# Shaping a nanobody against the sensor protein TorS

The surface this nanobody covers on TorS, a sensor protein from Oceanospirillales, is built from helices. It combines a hydrophobic patch of leucines and aromatic rings with acidic, basic and small polar side chains.

Target sequence: MEPVDFSVLDEFKELMGDEGEDEVRDLVALYLEDGPVQLEAMRSSLSSGDVETLKRAAHSFKSSCGNIGAIRLQGTCSELEQKAASGELGADCQTLITQAESSFAEVKAALGSYLAS

Starting nanobody: EVQLVESGGGLVQAGDSLRLSCTASGRISGLSLLAWFRQAPGKEREFVSVIAKLTGRTDYADSVRGRFSISADSAKNTVYLQMNSLKPEDTAVYYCAVRLFDDEDAPYDEGYYHHWGQGTQVTVSS

Co-folded model of the target and the binder:
């Protein structure tokens, strides 16, 4: 299964017209800068029991994943957001964060190949 | 790193107008949301207005709707807040904020904005 649905970025590029190439590069660059920040916020907030920070980090990363087409990672973030919103900060959250880290590595590689083509 | 610089604050009388500017430096995307928040002394910071960079879609807090107008100049990475018919209760520090990715569910929640300006003081005397 592809880590990124590139039709999302292709549609964004078309929508942006003449600026499409530059806009896609900018969006991907911002996403790759944001990912580590959100993942670290998730790890640290789970460790400290900070429900609100975990919820916000999961929500924010869910949104940026959707913007880029990282559908599987988006789903992982959605599940983590729901658990944080219910106050369930158990082992399931750790598993989801580990899955998100692995998925992000795959997404990063796929985005790199996309931009090089 | 995105940096935001506000300008245009000052001391004015009730009924006057002011125009605030916020210039972003660094990389932002067409999917960014650009917003104004404000904080009066002793109060929590509150949402004022938002514009979606790509679509130009805007929204406003009820307390300012019809008096304030948000706009953007994408060529300059600048957002403006035109404030008309100012009232003493508009006295606050006004903050520009940016959210780098679109999110239809939470454009009003300050907790989802990761980049903030230093603020500019607006004082409206009666």
């Amino acid at each position: 299964m592809e880590p990124v649905d590139f039709s999302v970025l292709d549609e964004f590029k078309e929508l942006m017209g003449d600026e499409g190439e530059d806009e896609v590069r900018d969006l991907v660059a911002l996403y790759l800068e944001d990912g580590p920040v959100q993942l670290e916020a998730m790890r640290s907030s789970l460790s400290s029991g900070d429900v609100e920070t975990l919820k916000r980090a999961a929500h924010s990363f869910k949104s940026s994943c959707g913007n880029i087409g990282a559908i599987r990672l988006q789903g992982t973030c959605s599940e983590l957001e729901q658990k944080a919103a219910s106050g369930e900060l158990g082992a399931d959250c750790q598993t989801l964060i580990t899955q998100a880290e692995s998925s992000f590595a795959e997404v990063k590689a796929a985005l790199g190949s996309y931009l090089a083509s | 790193e995105v940096q935001l610089v506000e300008s245009g604050g000052g001391l004015v009388q009730a009924g006057d107008s002011l125009r605030l500017s916020c210039t972003a430096s660094g990389r932002i995307s067409g999917l960014s949301l650009l917003a104004w928040f404000r904080q009066a002394p002793g109060k929590e910071r509150e949402f004022v207005s938002v514009i979606a960079k790509l679509t130009g879609r805007t929204d406003y807090a009820d307390s300012v709707r019809g008096r304030f107008s948000i706009s953007a100049d994408s060529a300059k990475n600048t957002v403006y807040l035109q404030m008309n018919s100012l009232k003493p209760e508009d006295t606050a520090v006004y903050y520009c904020a940016v959210r780098l990715f679109d999110d239809e569910d939470a454009p009003y929640d300050e907790g989802y904005y990761h980049h903030w300006g230093q603020g500019t003081q607006v004082t409206v005397s009666s």

All structures and binding changes here are computed predictions, with none measured experimentally. Residues are numbered sequentially along each chain, without an antibody numbering scheme. Every replacement is in the binder, and each mutant is compared with the reference, the best design so far.

## 1. Ser29 to Trp

Q: What happens when Ser29 in CDR1 becomes Trp?

A: Predicted binding is greatly reduced, so Ser29 stays. Serine rests against target Leu27, whereas the mutant cannot be placed reliably on the target. The bulky ring may not fit, but there are no dependable contacts to confirm this.

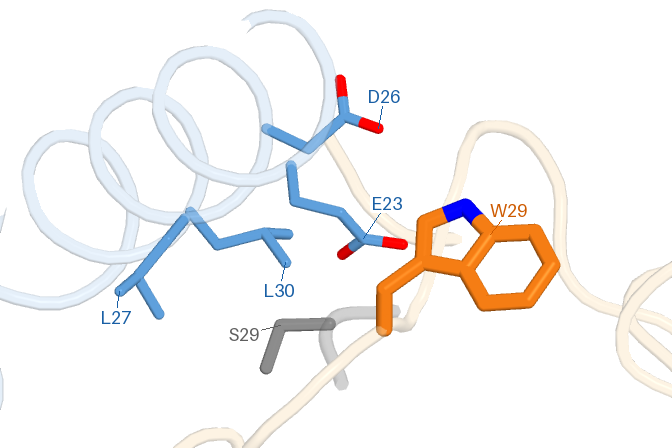
Ser29 to Trp, with the old side chain gray, the new one orange, and target Glu23, Asp26, Leu27 and Leu30 blue. Here and below, any dashes link polar atoms that lie close in one sampled model; the description keeps to bonds found in a majority of the models.

## 2. Gly111 to Ala

Q: How does Gly111 to Ala in CDR3 fare?

A: This mutant is expected to be a stronger binder and becomes the reference. Glycine only grazes target Arg56, while alanine packs against it, plausibly through its added methyl group. Binder Arg27 also gains a salt bridge to target Glu33.

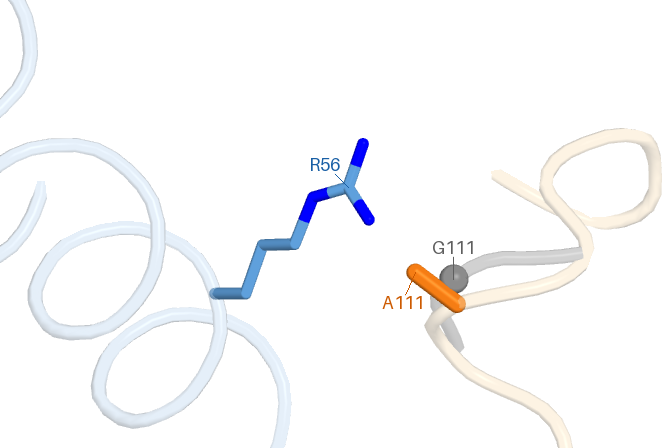
Gly111 to Ala beside target Arg56.

## 3. Leu31 to Lys

Q: What does Leu31 to Lys do in CDR1?

A: Predicted binding is improved, and Lys31 is carried forward. Both side chains lie against target Phe12, Leu27 and Asn67, so the contacts do not explain the gain. Lysine's hydrocarbon stem may preserve the packing while its charged tip reaches water.

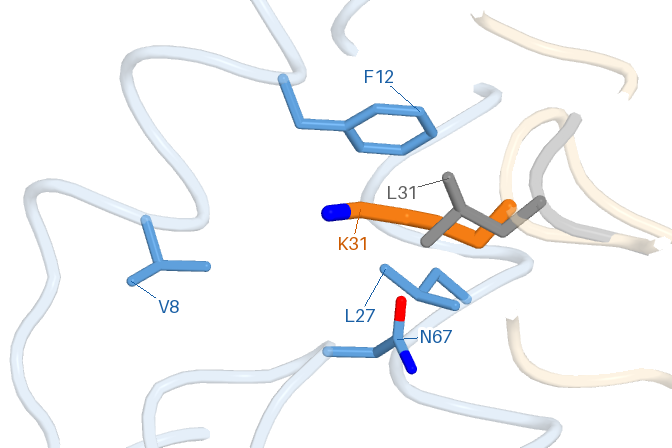
Leu31 to Lys with target Val8, Phe12, Leu27 and Asn67.

## 4. Lys31 to Phe

Q: What if Lys31 becomes an aromatic Phe?

A: A weaker binder is expected, and Lys31 remains. The ring meets target Phe12, Leu27 and Asn67 just as lysine does. That leaves the loss unexplained, though it suggests that hydrophobic bulk is not what this position needs.

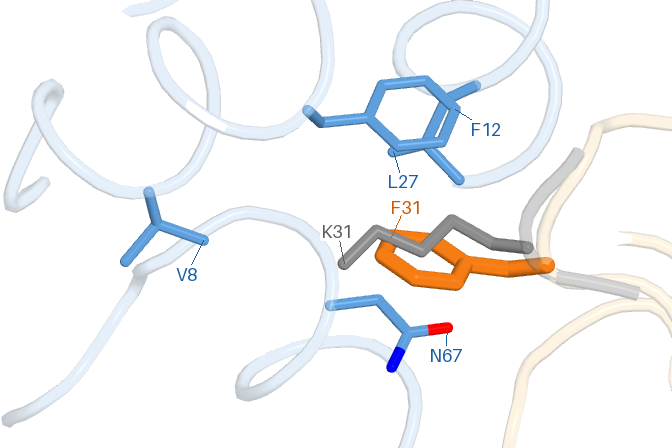
Lys31 to Phe with target Val8, Phe12, Leu27 and Asn67.

## 5. Arg99 to Ser

Q: What follows from Arg99 to Ser in CDR3?

A: Predicted binding is essentially unchanged, so the reference stands. Arginine only brushes target His59 and Ser63, so probably little is lost when serine makes no lasting contact. Elsewhere, binder Asp105 gains a salt bridge to target Lys62, and binder Arg27 leaves target Ala29.

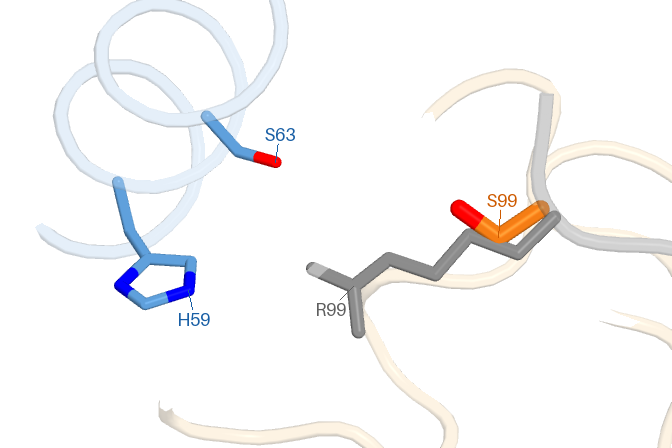
Arg99 to Ser with target His59 and Ser63.

## 6. Lys31 to Gly

Q: How does the design respond to Lys31 to Gly?

A: Predicted binding is reduced, and the replacement is dropped. Packing against target Phe12, Leu27 and Asn67 shrinks to a faint touch on Phe12. Binder Arg27 loses target Ala29, Leu30 and Glu33 and pairs with Glu23, suggesting that glycine's flexibility lets the loop shift.

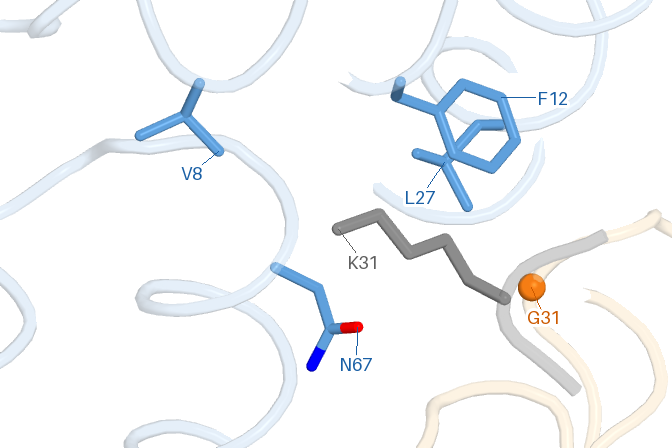
Lys31 to Gly with target Val8, Phe12, Leu27 and Asn67.

## 7. Asp102 to Tyr

Q: What is the effect of Asp102 to Tyr in CDR3?

A: The mutant is expected to bind more strongly and takes over as the reference. The backbone hydrogen bond to target Asn67 persists and is joined by another to Ser63, while binder Asp105 settles against target His59. The benefit may come from how the loop sits rather than from the ring itself.

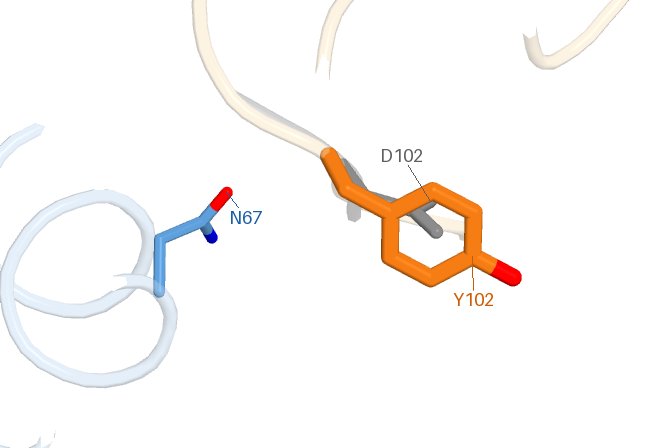
Asp102 to Tyr beside target Asn67.

## 8. Lys31 to Ala

Q: Where does Lys31 to Ala lead?

A: Predicted binding stays about the same, and Lys31 is kept. Lysine now contacts target Phe12 and Leu27, while alanine retains only Phe12, and binder Leu54 loses target Leu15. Given the glycine result, a methyl group may suffice here, although the reference has since changed.

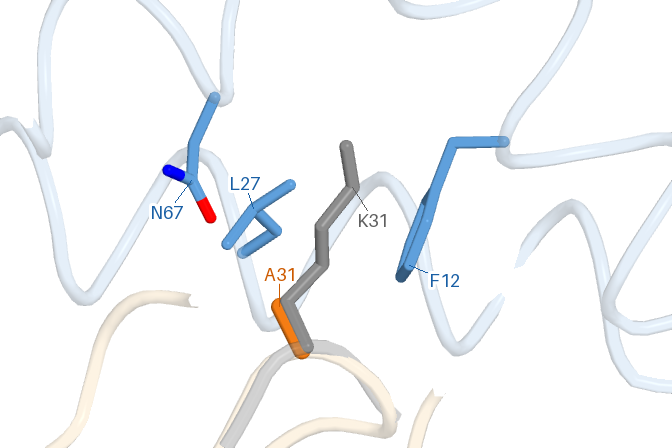
Lys31 to Ala with target Phe12, Leu27 and Asn67.

## 9. Phe101 to Tyr

Q: What comes of adding a hydroxyl in CDR3, with Phe101 to Tyr?

A: A much weaker binder is expected, so Phe101 stays. Phenylalanine nestles among target Leu27, Leu30, Tyr31, Asp34, Ser64 and Asn67. Tyrosine trades the packing against Leu30 and Tyr31 for hydrogen bonds to their backbone, which probably fail to repay the cost of burying a hydroxyl in a snug pocket.

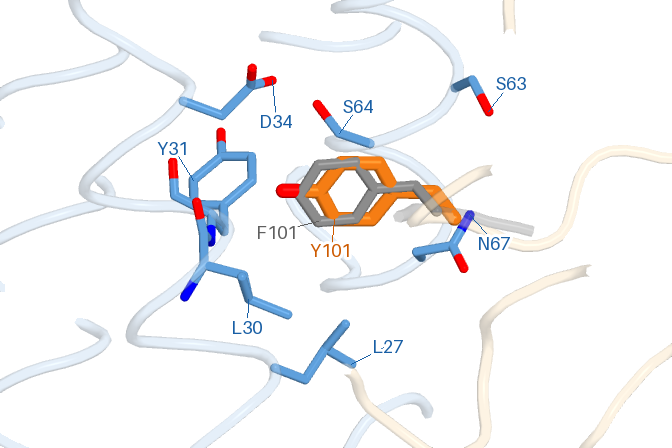
Phe101 to Tyr among target Leu27, Leu30, Tyr31, Asp34, Ser64 and Asn67.

## 10. Asp109 to Trp

Q: How does Asp109 to Trp in CDR3 turn out?

A: Predicted binding falls sharply, and Asp109 is retained. Aspartate forms a salt bridge with target Arg56, while tryptophan finds no stable partner. Binder Tyr102 also loses its bond to target Ser63, and binder Asp105 leaves target His59, hinting at a wider disturbance of the loop.

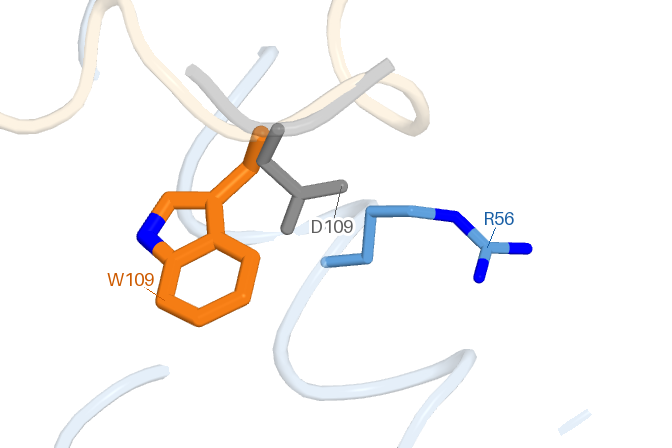
Asp109 to Trp beside target Arg56.

## 11. Ile28 to Lys and Tyr112 to Ala

Q: What if Ile28 to Lys in CDR1 accompanies Tyr112 to Ala in CDR3?

A: Predicted binding is greatly reduced, and neither is kept. Position 28 skims target Asp26 and Leu30 either way, but Ala112 loses tyrosine's packing against target Arg56 and His59. Binder Arg27 also loses its salt bridge to target Glu33, binder Asp103 its hydrogen bond to target Ser63, and binder Asp105 its contact with target His59. The missing ring is a plausible cause, but the replacements are not tested separately.

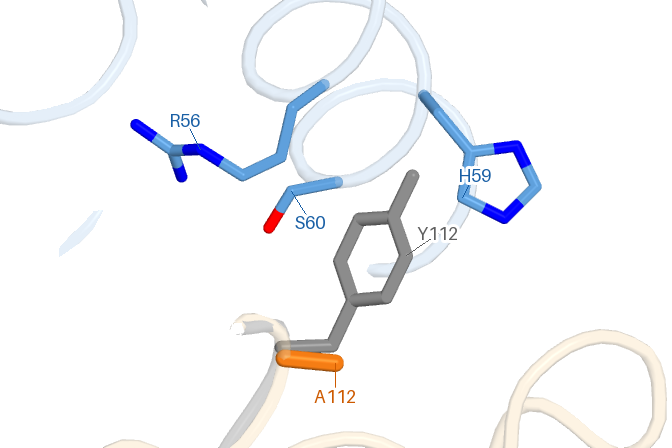
Tyr112 to Ala with target Arg56, His59 and Ser60.

## 12. Arg99 to Leu and Ala111 to Asn

Q: What do Arg99 to Leu and Ala111 to Asn do together in CDR3?

A: They improve predicted binding, and both enter the reference. Leu99 gives up arginine's marginal contact with target His59, and Asn111 lies against target Arg56 as alanine does. The contacts do not explain the gain, and neither replacement can claim it alone. Binder Asp105 leaves target His59, and binder Asp109 loses its salt bridge to target Arg56, so that bridge appears dispensable.

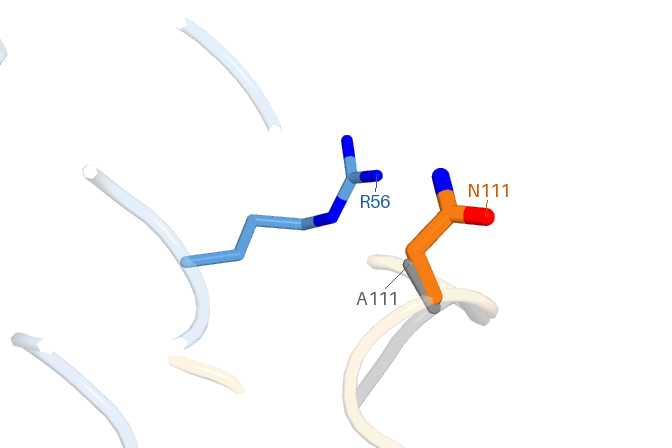
Ala111 to Asn beside target Arg56.

## 13. Arg27 to Tyr

Q: How does Arg27 to Tyr in CDR1 compare?

A: It is expected to be a weaker binder, so Arg27 remains. Tyrosine hydrogen-bonds to target Glu23 and packs against Glu23, Asp26 and Leu30, but lacks arginine's Ala29 contact and salt bridges to Asp26 and Glu33. Binder Ser29 and Leu100 also lose target Leu27 and Leu30, respectively. A positive charge probably suits this acidic stretch better.

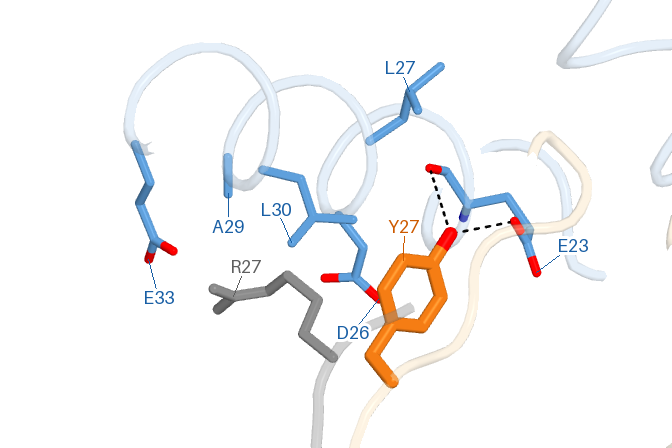
Arg27 to Tyr with target Glu23, Asp26, Ala29, Leu30 and Glu33.

## 14. Phe101 to Ile

Q: What happens with Phe101 to Ile?

A: Predicted binding drops steeply, leaving the reference as it is. Isoleucine keeps most pocket contacts but misses target Asp34. Among other shifts, binder Lys31 gains a hydrogen bond to target Asn67, while binder Tyr102 and Asp103 lose theirs to target Ser63 and His59, respectively. A shorter, branched side chain probably fills the pocket less well.

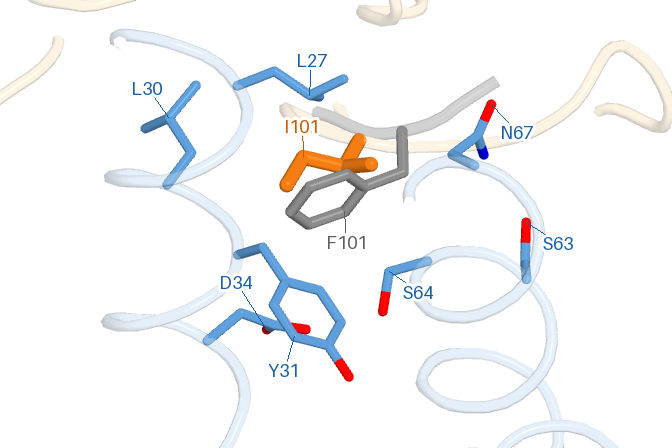
Phe101 to Ile among target Leu27, Leu30, Tyr31, Asp34, Ser64 and Asn67.

## 15. Phe101 to Leu

Q: What does Phe101 to Leu bring?

A: A far weaker binder is predicted, and Phe101 stays. Leucine touches target Leu30, Asp34 and Ser64 but loses Leu27, Tyr31 and Asn67. Binder Lys31 picks up target Asn67, while binder Leu100 leaves target Leu30 and binder Tyr102 loses its bond to target Ser63. Hydrophobicity alone seems no substitute for the ring's shape.

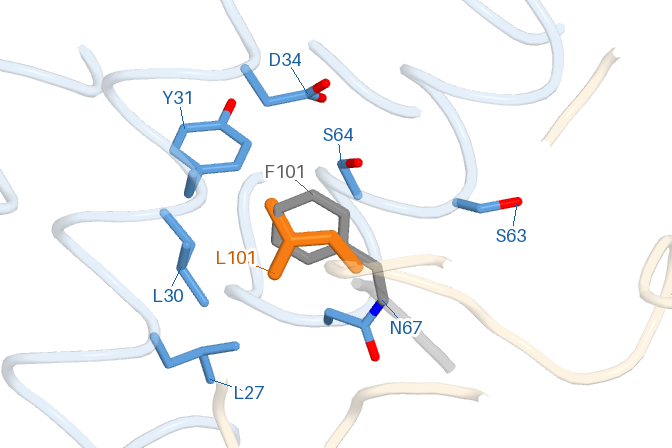
Phe101 to Leu among target Leu27, Leu30, Tyr31, Asp34, Ser64 and Asn67.

## 16. Ser29 to Leu

Q: How does Ser29 to Leu in CDR1 fare?

A: Predicted binding is reduced, so Ser29 is kept. Leucine extends serine's contact with target Leu27 to Asp26 and Leu30. However, binder Arg27 stops packing against target Asp26, Ala29 and Leu30 and forms a salt bridge with Glu23. Bulk here may crowd the loop, which would also fit the tryptophan result.

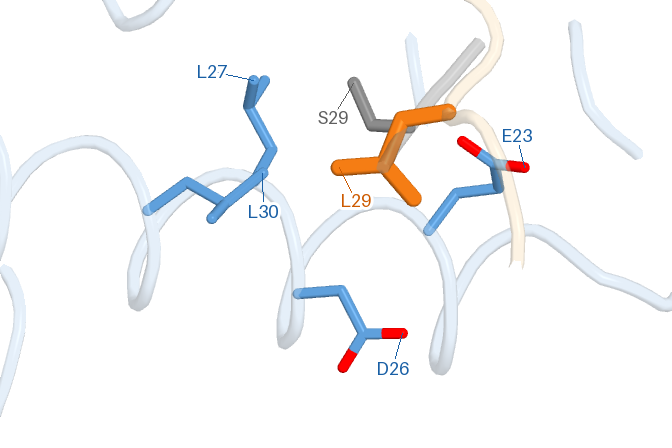
Ser29 to Leu with target Glu23, Asp26, Leu27 and Leu30.

## What TorS wants from a binder

The best design carries Leu31 to Lys, Arg99 to Leu, Asp102 to Tyr and Gly111 to Asn (by way of Ala). It is expected to be a much stronger binder than the starting nanobody, and its interface is modelled with confidence.

Final sequence: EVQLVESGGGLVQAGDSLRLSCTASGRISGKSLLAWFRQAPGKEREFVSVIAKLTGRTDYADSVRGRFSISADSAKNTVYLQMNSLKPEDTAVYYCAVLLFYDEDAPYDENYYHHWGQGTQVTVSS

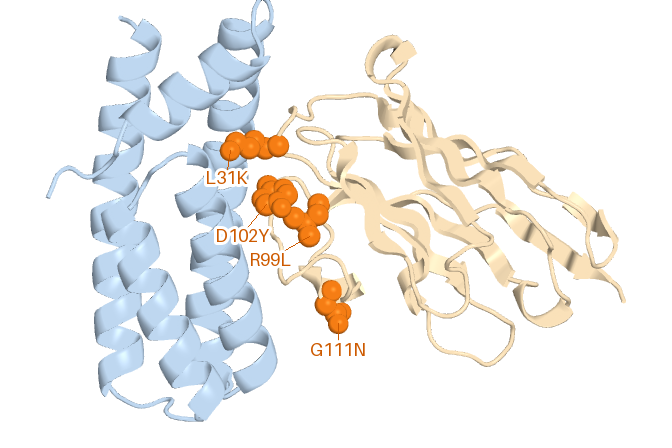
The final complex, with the target pale blue, the binder pale orange and the side chains that differ from the start as orange spheres.

The predictions favor phenylalanine at binder position 101, filling the pocket around target Leu27, Leu30 and Tyr31. In CDR1, they favor Arg27 facing target Asp26 and Glu33, a small Ser29, and lysine or alanine at position 31 beside target Phe12.

Along CDR3, the favored design has Tyr102 making backbone hydrogen bonds to target Ser63 and Asn67, and binder Asp103 bonding to target His59 and Ser63. Binder Asn111 and Tyr112 cover target Arg56, though the evidence for them, as for binder Leu99, comes from paired replacements.

The predictions argue against Tyr, Ile or Leu at binder position 101, Tyr at 27, bulk at 29, Gly or Phe at 31, and Trp at 109. A new contact or hydrogen bond is best weighed against the packing it displaces.